The binder covers an acidic surface of a bacterial OB domain-containing protein, made up of glutamate-rich strands, an exposed tryptophan, a loop with two consecutive prolines and the edge of a helix. It is an antibody Fv, numbered sequentially along each chain. All structures and binding changes described here come from a computational model that evaluates predicted interfaces, and none is measured.

Target sequence: MLLEGEISEINTPPNKADQFRELSIWIPETEEHVELTCFMHEVQKAGLEEGSKISIKIEKKFDIDSLTRDLLKPQ

Starting design: VH: EVQLVESGGGLVQPKGSLKLSCATSGFTFSDYKMHWVRQAPGKDLEWVARILISKHGAATYYAASVKDRITISRDDSQSMLYLEMNSLRSEDTAMYYCVREDHVGIMSYLDFWGQGTTLTVSS VL: EIQMTQTTSSLSASLGDRVTISCRASQDVGNDVNWYQQQPDGAVKLLIYYASNLHSGVPSRFSGSGSGTDYSLTITNLEQEDIATYFCQQKNSNTITFGGGTKLEIK

Folding the sequences together gives this model.
Amino acid sequence: MLLEGEISEINTPPNKADQFRELSIWIPETEEHVELTCFMHEVQKAGLEEGSKISIKIEKKFDIDSLTRDLLKPQ
Amino acid sequence: EVQLVESGGGLVQPKGSLKLSCATSGFTFSDYKMHWVRQAPGKDLEWVARILISKHGAATYYAASVKDRITISRDDSQSMLYLEMNSLRSEDTAMYYCVREDHVGIMSYLDFWGQGTTLTVSS
Amino acid sequence: EIQMTQTTSSLSASLGDRVTISCRASQDVGNDVNWYQQQPDGAVKLLIYYASNLHSGVPSRFSGSGSGTDYSLTITNLEQEDIATYFCQQKNSNTITFGGGTKLEIK
């Protein structure tokens, strides 16, 4: 699932400013803000700022125990 | 030239209502977050409210002291910022400033302030 | 919410002096601190943003420094026009807090 967004705010978390930034991301399709904490070095590396257009990809991950159970089923 | 001109202040009775206006010019108003900041006579600056750009749903944020009594709004077509205040109290007596927020990268700041308009809530 | 404390409420100095105005945050704010000048007539302008960056048009005799919880505004070669009240400010998430201000008077 892919959501298109735009960064509306970048905030500095108290006591963790050298490690993290708090992103507020506006999602026009759902008319909501999504709040994410990101590593400061990734924000800098990607050049993220207010107004940056971004996409959020949500993917289901299969756990290994579930796959093992399915492979061992009778049939 | 960036200009922010507040108006609509005056003398109001307790529990009354008032709507402040800020006429802006010299910049693309719709690109900027906006604030109201107030200062009671002889007191500190107190942030009151902020509003994001309409592209981001014009989301609003309020100081705890004024929550539920105050509404910030914007009209991008007329380049106007508003502050509607209800249930006024004596502690709302202050100079009210219209303020623009800008940013460079991750750094944000309040770069232009209007001259202010005075609200006095009678005793 | 983060508190911004300016313990010195007023300060007197002579023309040409160097003064330092201090601001302490209740928590580490990662240099996300701005400084404002309010003149006696009430006019407010931005001086310094993000602890140490000089805003366009501000004289170079103003400077900002600090990190963590402790921040300072320094004014060198004081001039008569520097009679004003100076406020620090921070933004955390969705709220904004100002310091109590330091009023500067010239002897």

At the start, heavy-chain K33 and R50 and light-chain K91 all form salt bridges with target E9. Heavy-chain CDR-H2 covers target E6, S8 and W26, while the light chain lies along the target loop from T12 to N15. Each variant is built on the running best and compared with it, and its replacements are carried forward only where stated.

## Heavy-chain R50A + light-chain K91R

Both original residues pair with target E9, and light-chain K91 also hydrogen-bonds to target N11. The variant comes out far behind in the prediction. It has no reliable pose, so its contacts are unknown. Losing a positive charge beside target E9 is a plausible cause, but the bulkier light-chain arginine could also contribute.

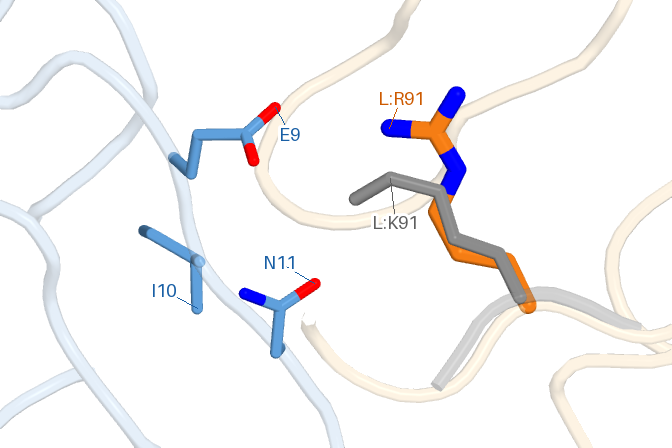
Light-chain K91R is laid onto the earlier design's pose, with the old side chain in gray, the new one in orange and target E9, I10 and N11 in blue. Each close-up shows one of several predicted models, with close polar atoms joined by dashes; some don't hold up in repeat predictions, and the text doesn't count them.

## Light-chain V29R

In CDR-L1, V29 only grazes target T12. The replacement is computed to be favorable and joins the running best. Arginine hydrogen-bonds to the backbone of target P13 and P14, and light-chain G30 gains a backbone hydrogen bond to target R21, although light-chain D28 loses its bonds to target N15. The long side chain probably helps by reaching carbonyl oxygens that valine cannot engage.

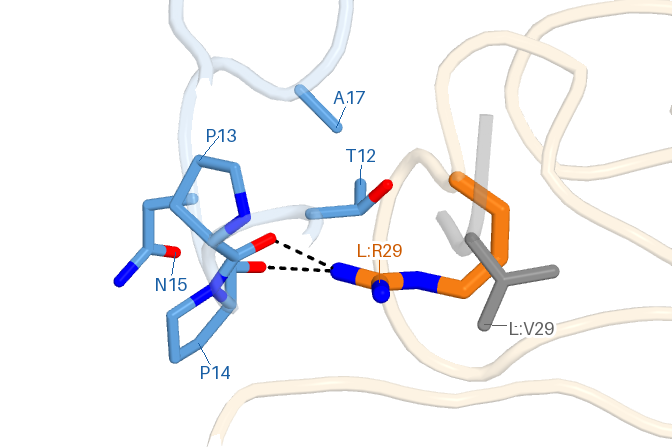
Light-chain V29R is shown with target T12, P13, P14 and N15.

## Heavy-chain H56F

H56 in CDR-H2 hydrogen-bonds to target E6, rests against E6, S8 and W26, and bonds through its backbone to target H33. Phenylalanine underperforms in silico. Its packing extends to target I7 and E50, but both hydrogen bonds disappear, suggesting that broader nonpolar contact is a poor substitute on this partly polar patch.

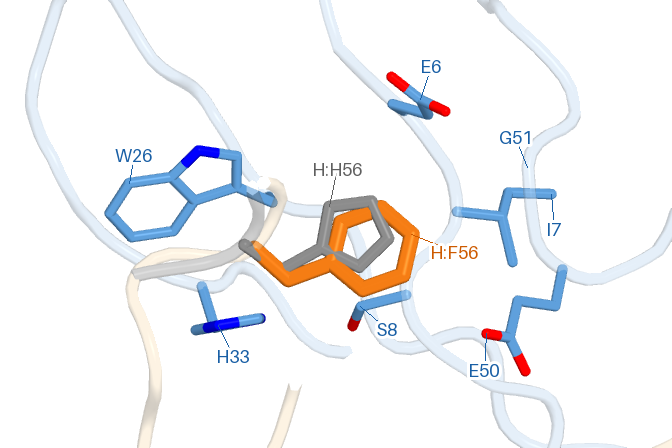
Heavy-chain H56F is shown among target E6, S8, W26 and H33.

## Light-chain D28Y

This CDR-L1 aspartate sits near the like charge of target D18. The predicted effect is strongly negative. Tyrosine lies against target A17 and D18 and hydrogen-bonds to the latter, but heavy-chain I106 leaves target M40 and Q44, and light-chain G30 loses target R21. The local gain may come at the price of shifting the wider interface.

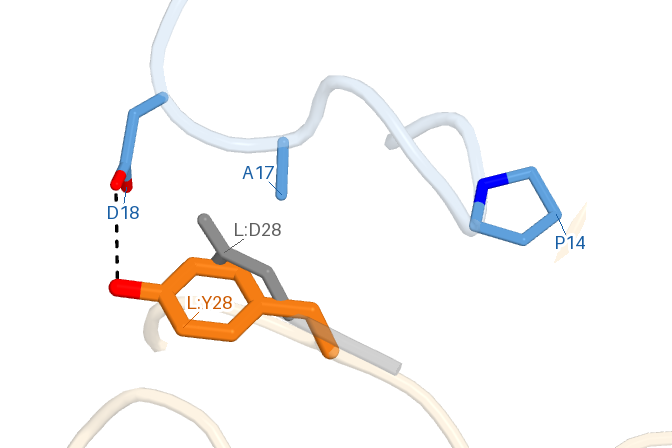
Light-chain D28Y appears beside target P14, A17 and D18.

## Heavy-chain K33R

K33 in CDR-H1 forms salt bridges with target E9 and E50 and a hydrogen bond to the backbone of target S8. The variant underperforms by a wide margin in silico. Arginine makes the same three interactions, so its own contacts do not explain the result. Its larger head may disturb neighbors, as heavy-chain L52 loses target E9 and heavy-chain G105 loses target E49.

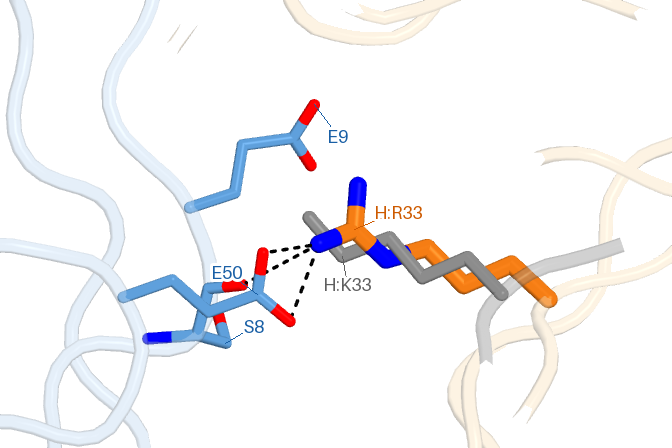
Heavy-chain K33R is shown with target S8, E9 and E50.

## Heavy-chain K33Y

Tyrosine replaces the same lysine bridging target E9 and E50. This is computed to be highly unfavorable. The ring contacts target S8 and E50, and the hydrogen bond to the S8 backbone survives, but both salt bridges are gone. A neutral side chain probably leaves the two carboxylates poorly compensated.

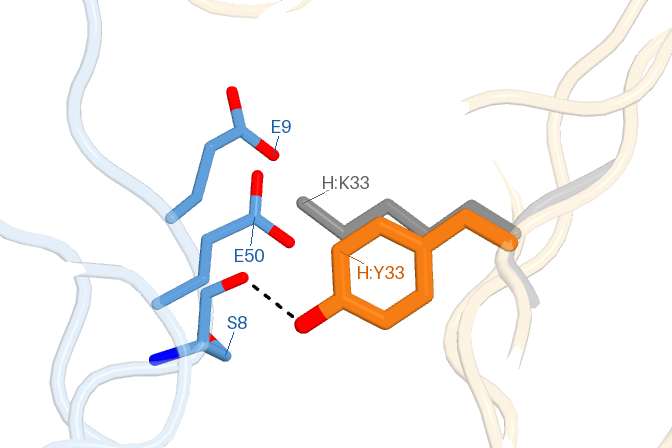
Heavy-chain K33Y is drawn beside target S8, E9 and E50.

## Heavy-chain L52Q + light-chain R29I

Heavy-chain L52 in CDR-H2 leans on target E9, while light-chain R29 holds the backbone of target P13 and P14. The pair comes out behind in the prediction. Glutamine adds hydrogen bonds to target E9 and the S8 backbone, but heavy-chain K33 loses its bridge to that glutamate, and isoleucine makes only marginal contact. Either the lost loop bonds or competition for target E9 could be responsible.

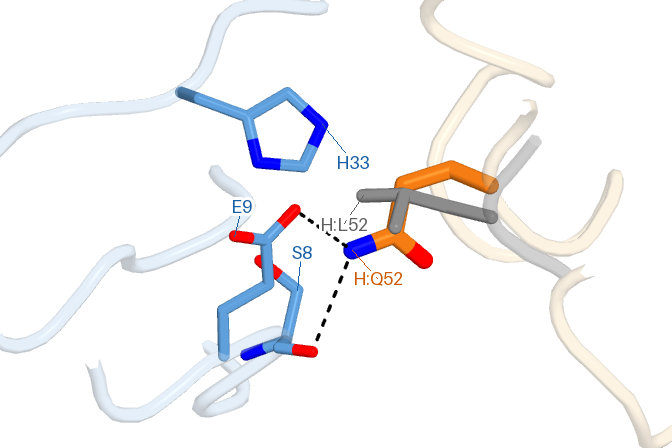
Heavy-chain L52Q is shown with target S8, E9 and H33.

## Heavy-chain K33E

This replacement reverses the charge of the lysine paired with target E9 and E50. The variant falls far behind in the prediction and cannot be placed on the target with confidence. Repulsion is the likely reason, since a carboxylate would now face two others.

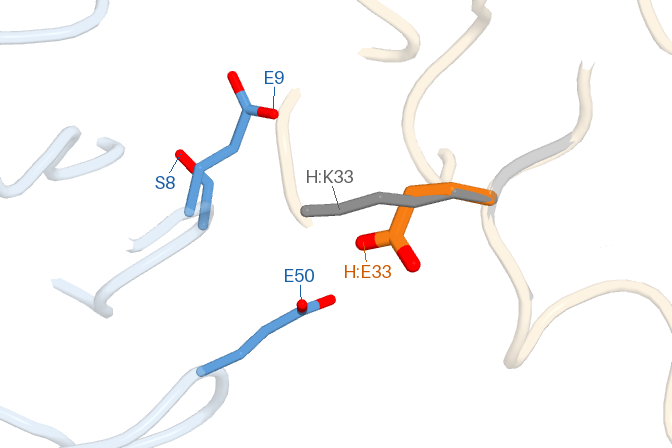
Heavy-chain K33E is laid onto the earlier design's pose near target S8, E9 and E50.

## Light-chain N94K

N94 in CDR-L3 has no consistent contact with the target. Lysine outperforms it in silico and is carried forward alongside light-chain V29R. It forms salt bridges with target E9 and E35, while light-chain K91 trades its bridge to target E9 for a hydrogen bond to the target I10 backbone. The gain plausibly comes from an idle position now reaching two acidic groups.

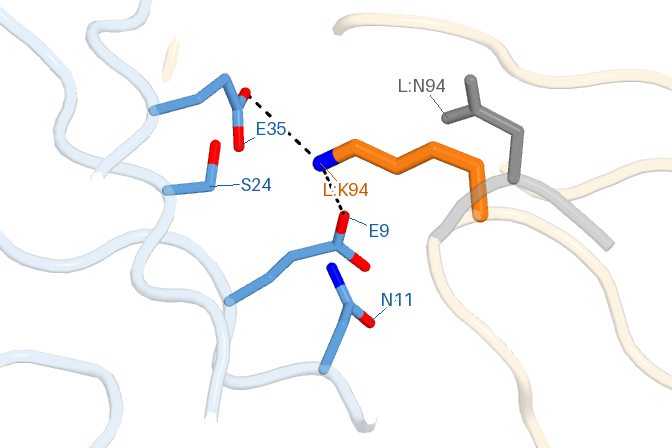
Light-chain N94K appears with target E9, N11, S24 and E35.

## Heavy-chain H56I + light-chain S93W

Heavy-chain H56 hydrogen-bonds to target E6, and light-chain S93 in CDR-L3 bonds to target E22 and, backbone to backbone, to target T12. Together the replacements have a large negative predicted effect. Isoleucine still touches target S8 and W26, and tryptophan covers target P13, P14 and E22, but neither hydrogen-bonds to a glutamate. Heavy-chain K33 also loses its bridge to target E9. These polar losses probably matter, though the two replacements cannot be judged separately.

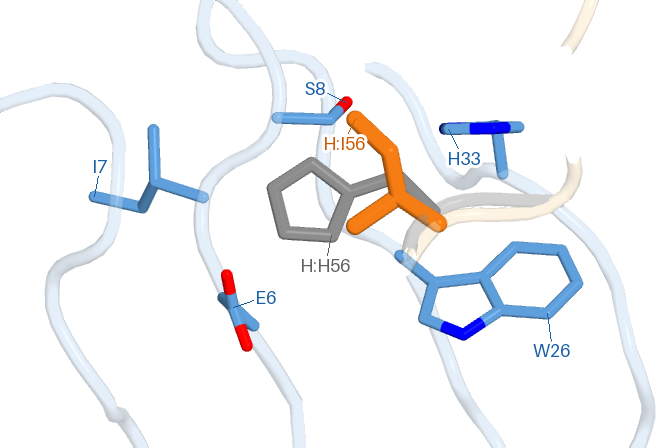
Heavy-chain H56I is shown among target E6, S8, W26 and H33.

## Light-chain D32F

D32 in CDR-L1 sits against target T12 and hydrogen-bonds to it. Phenylalanine is computed to be strongly unfavorable. The ring contacts target T12 and R21 but cannot make the hydrogen bond, and light-chain I2 loses target P14. A small polar acceptor seems to suit the threonine better.

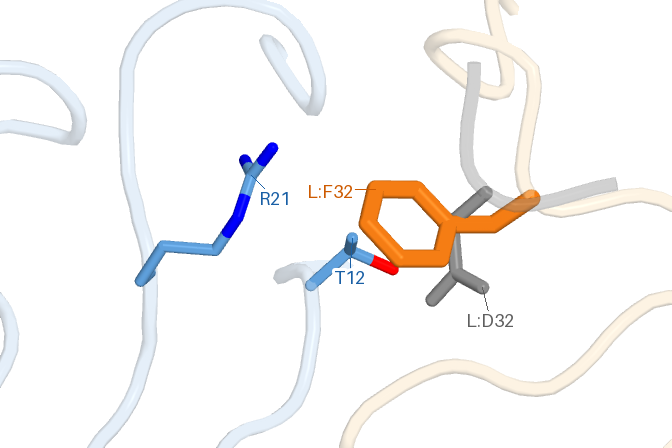
Light-chain D32F is drawn with target T12 and R21.

## Heavy-chain R50K + light-chain N92V

Heavy-chain R50 in CDR-H2 pairs with target E9, while light-chain N92 in CDR-L3 only brushes target T12 and P14. The variant comes out ahead in the prediction, and both replacements enter the running best. Lysine preserves the salt bridge, and valine settles against target P14. Nonpolar contact with the proline ring is a reasonable explanation, but neither replacement is tested alone.

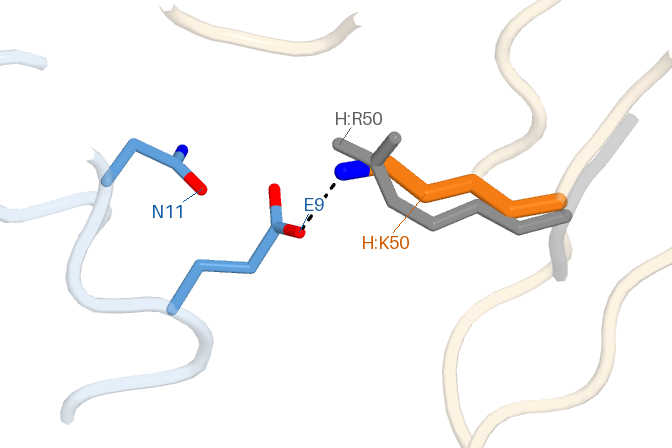
Heavy-chain R50K is shown beside target E9 and N11.

## Heavy-chain G57P

G57 in CDR-H2 makes glancing contact with target W26. The prediction is essentially unchanged, so the running best keeps glycine. Proline rests on the tryptophan, but the added contact is apparently too small to matter or is offset by a more constrained backbone.

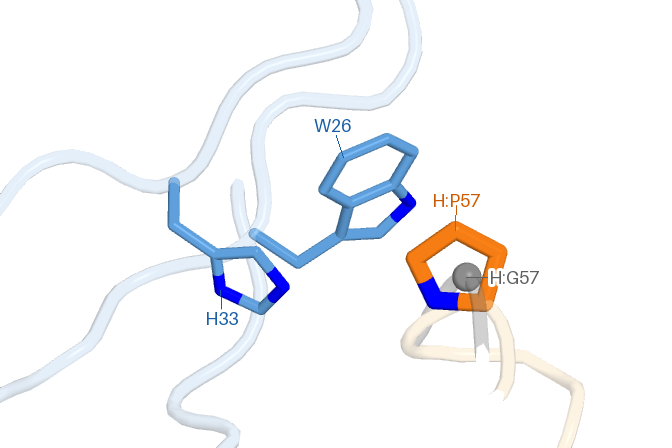
Heavy-chain G57P appears with target W26 and H33.

## Light-chain R29Y

The arginine here donates hydrogen bonds to the backbone of target P13 and P14. Tyrosine underperforms sharply in silico. It lies against target P14 without making either bond, and light-chain D32 loses its hydrogen bond to target T12. This supports the idea that the position depends on backbone hydrogen bonding more than on bulk.

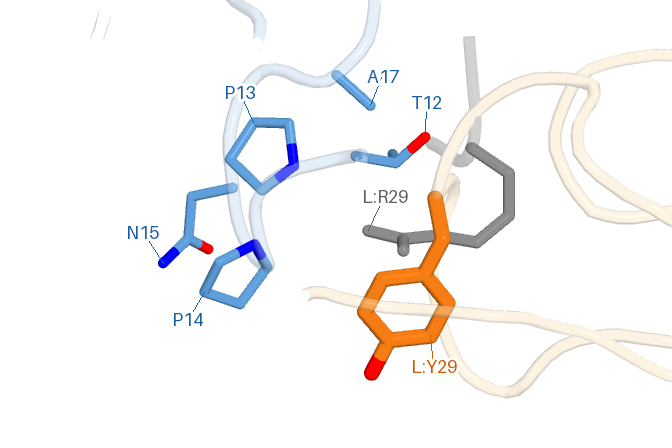
Light-chain R29Y is shown along target T12, P13, P14 and N15.

## Light-chain Y50D + S93L

Light-chain Y50 in CDR-L2 hydrogen-bonds to target R21, and light-chain S93 to target T12 and E22. The combination lands far behind in the prediction. Aspartate finds no stable partner, perhaps being too short to reach the arginine, and leucine only skims target N11 and E22. Heavy-chain I106 also loses the target helix. The missing hydrogen bonds at either position could account for the decline.

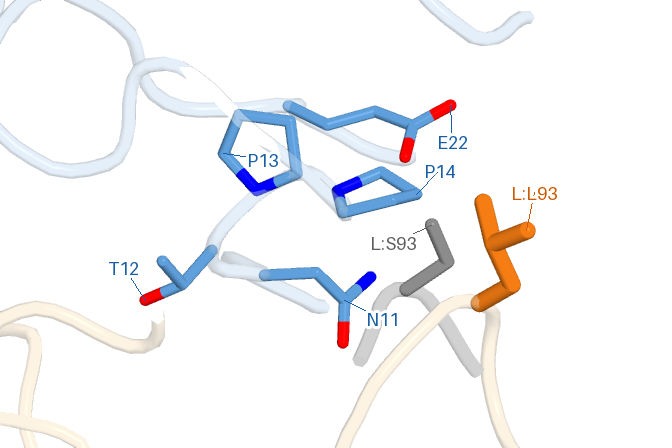
Light-chain S93L is drawn with target N11, T12, P14 and E22.

## Light-chain G30D

G30 in CDR-L1 hydrogen-bonds through its backbone to target R21. The replacement is computed to be about neutral and is not kept. Aspartate forms a salt bridge with target R21 and touches target A17 and D18. Proximity to that acidic residue, or the lost contact between heavy-chain I106 and target Q44, may cancel the benefit.

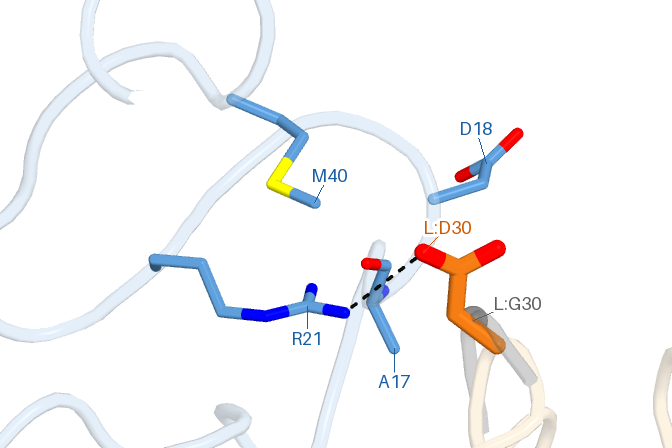
Light-chain G30D is shown with target A17, D18 and R21.

## Heavy-chain G57I + light-chain S93Y

Heavy-chain G57 scarcely reaches target W26, while light-chain S93 bonds to target E22 and the T12 backbone. The predicted effect is negative. Isoleucine meets target W26, and tyrosine keeps the backbone bond and covers target P13, P14 and E22, but the hydrogen bond to E22 is lost. That loss is a plausible cause, although the heavy-chain replacement may share responsibility.

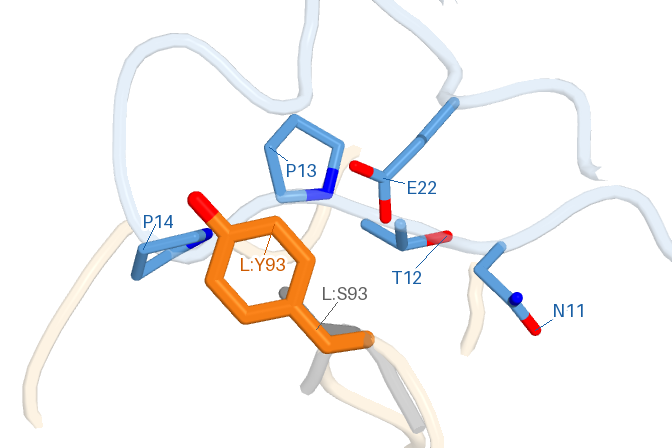
Light-chain S93Y appears beside target T12, P13, P14 and E22.

## The final design

The overall best carries heavy-chain R50K and light-chain V29R + N92V + N94K. It comes out far ahead of the start in the prediction, and its interface is modelled with confidence.

Final sequence: VH: EVQLVESGGGLVQPKGSLKLSCATSGFTFSDYKMHWVRQAPGKDLEWVAKILISKHGAATYYAASVKDRITISRDDSQSMLYLEMNSLRSEDTAMYYCVREDHVGIMSYLDFWGQGTTLTVSS VL: EIQMTQTTSSLSASLGDRVTISCRASQDRGNDVNWYQQQPDGAVKLLIYYASNLHSGVPSRFSGSGSGTDYSLTITNLEQEDIATYFCQQKVSKTITFGGGTKLEIK

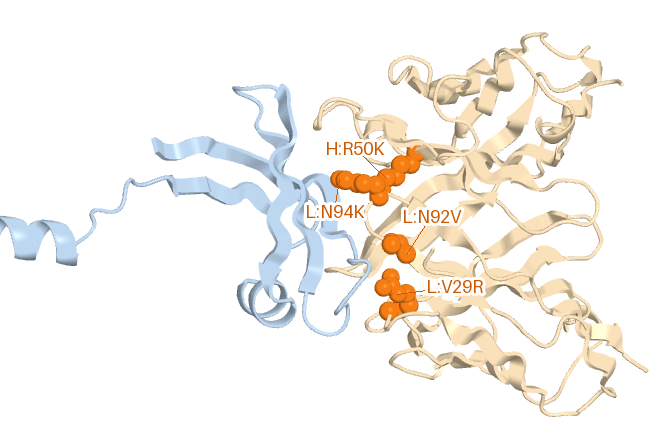
The final complex shows the target in pale blue and the binder in pale orange, with side chains that differ from the start as orange spheres.

## What this target wants from a binder

The predictions favor lysines around target E9, at heavy-chain 33 and 50 and light-chain 94, which between them also reach target E50 and E35. Charge alone is insufficient at heavy-chain 33, where arginine, like tyrosine and glutamate, falls far behind.

Along the target's proline loop, they favor a long hydrogen-bond donor at light-chain 29 and a small acceptor at light-chain 32, and possibly a compact nonpolar residue at light-chain 92. Heavy-chain H56 supplies a polar ring for target E6 and W26, and light-chain S93 a small hydroxyl for target E22. Every variant that enlarges this serine underperforms, though each also carries a second replacement. Heavy-chain I106 against the target helix and light-chain Y50 against target R21 complete the main contacts.

The predictions argue against trading hydrogen bonds or salt bridges for aromatic or aliphatic bulk, and against pointing an acid at the glutamate cluster. New contacts from heavy-chain 57 or light-chain 28 and 30 bring no computed gain, so any added interaction should be weighed against what the rest of the interface gives up.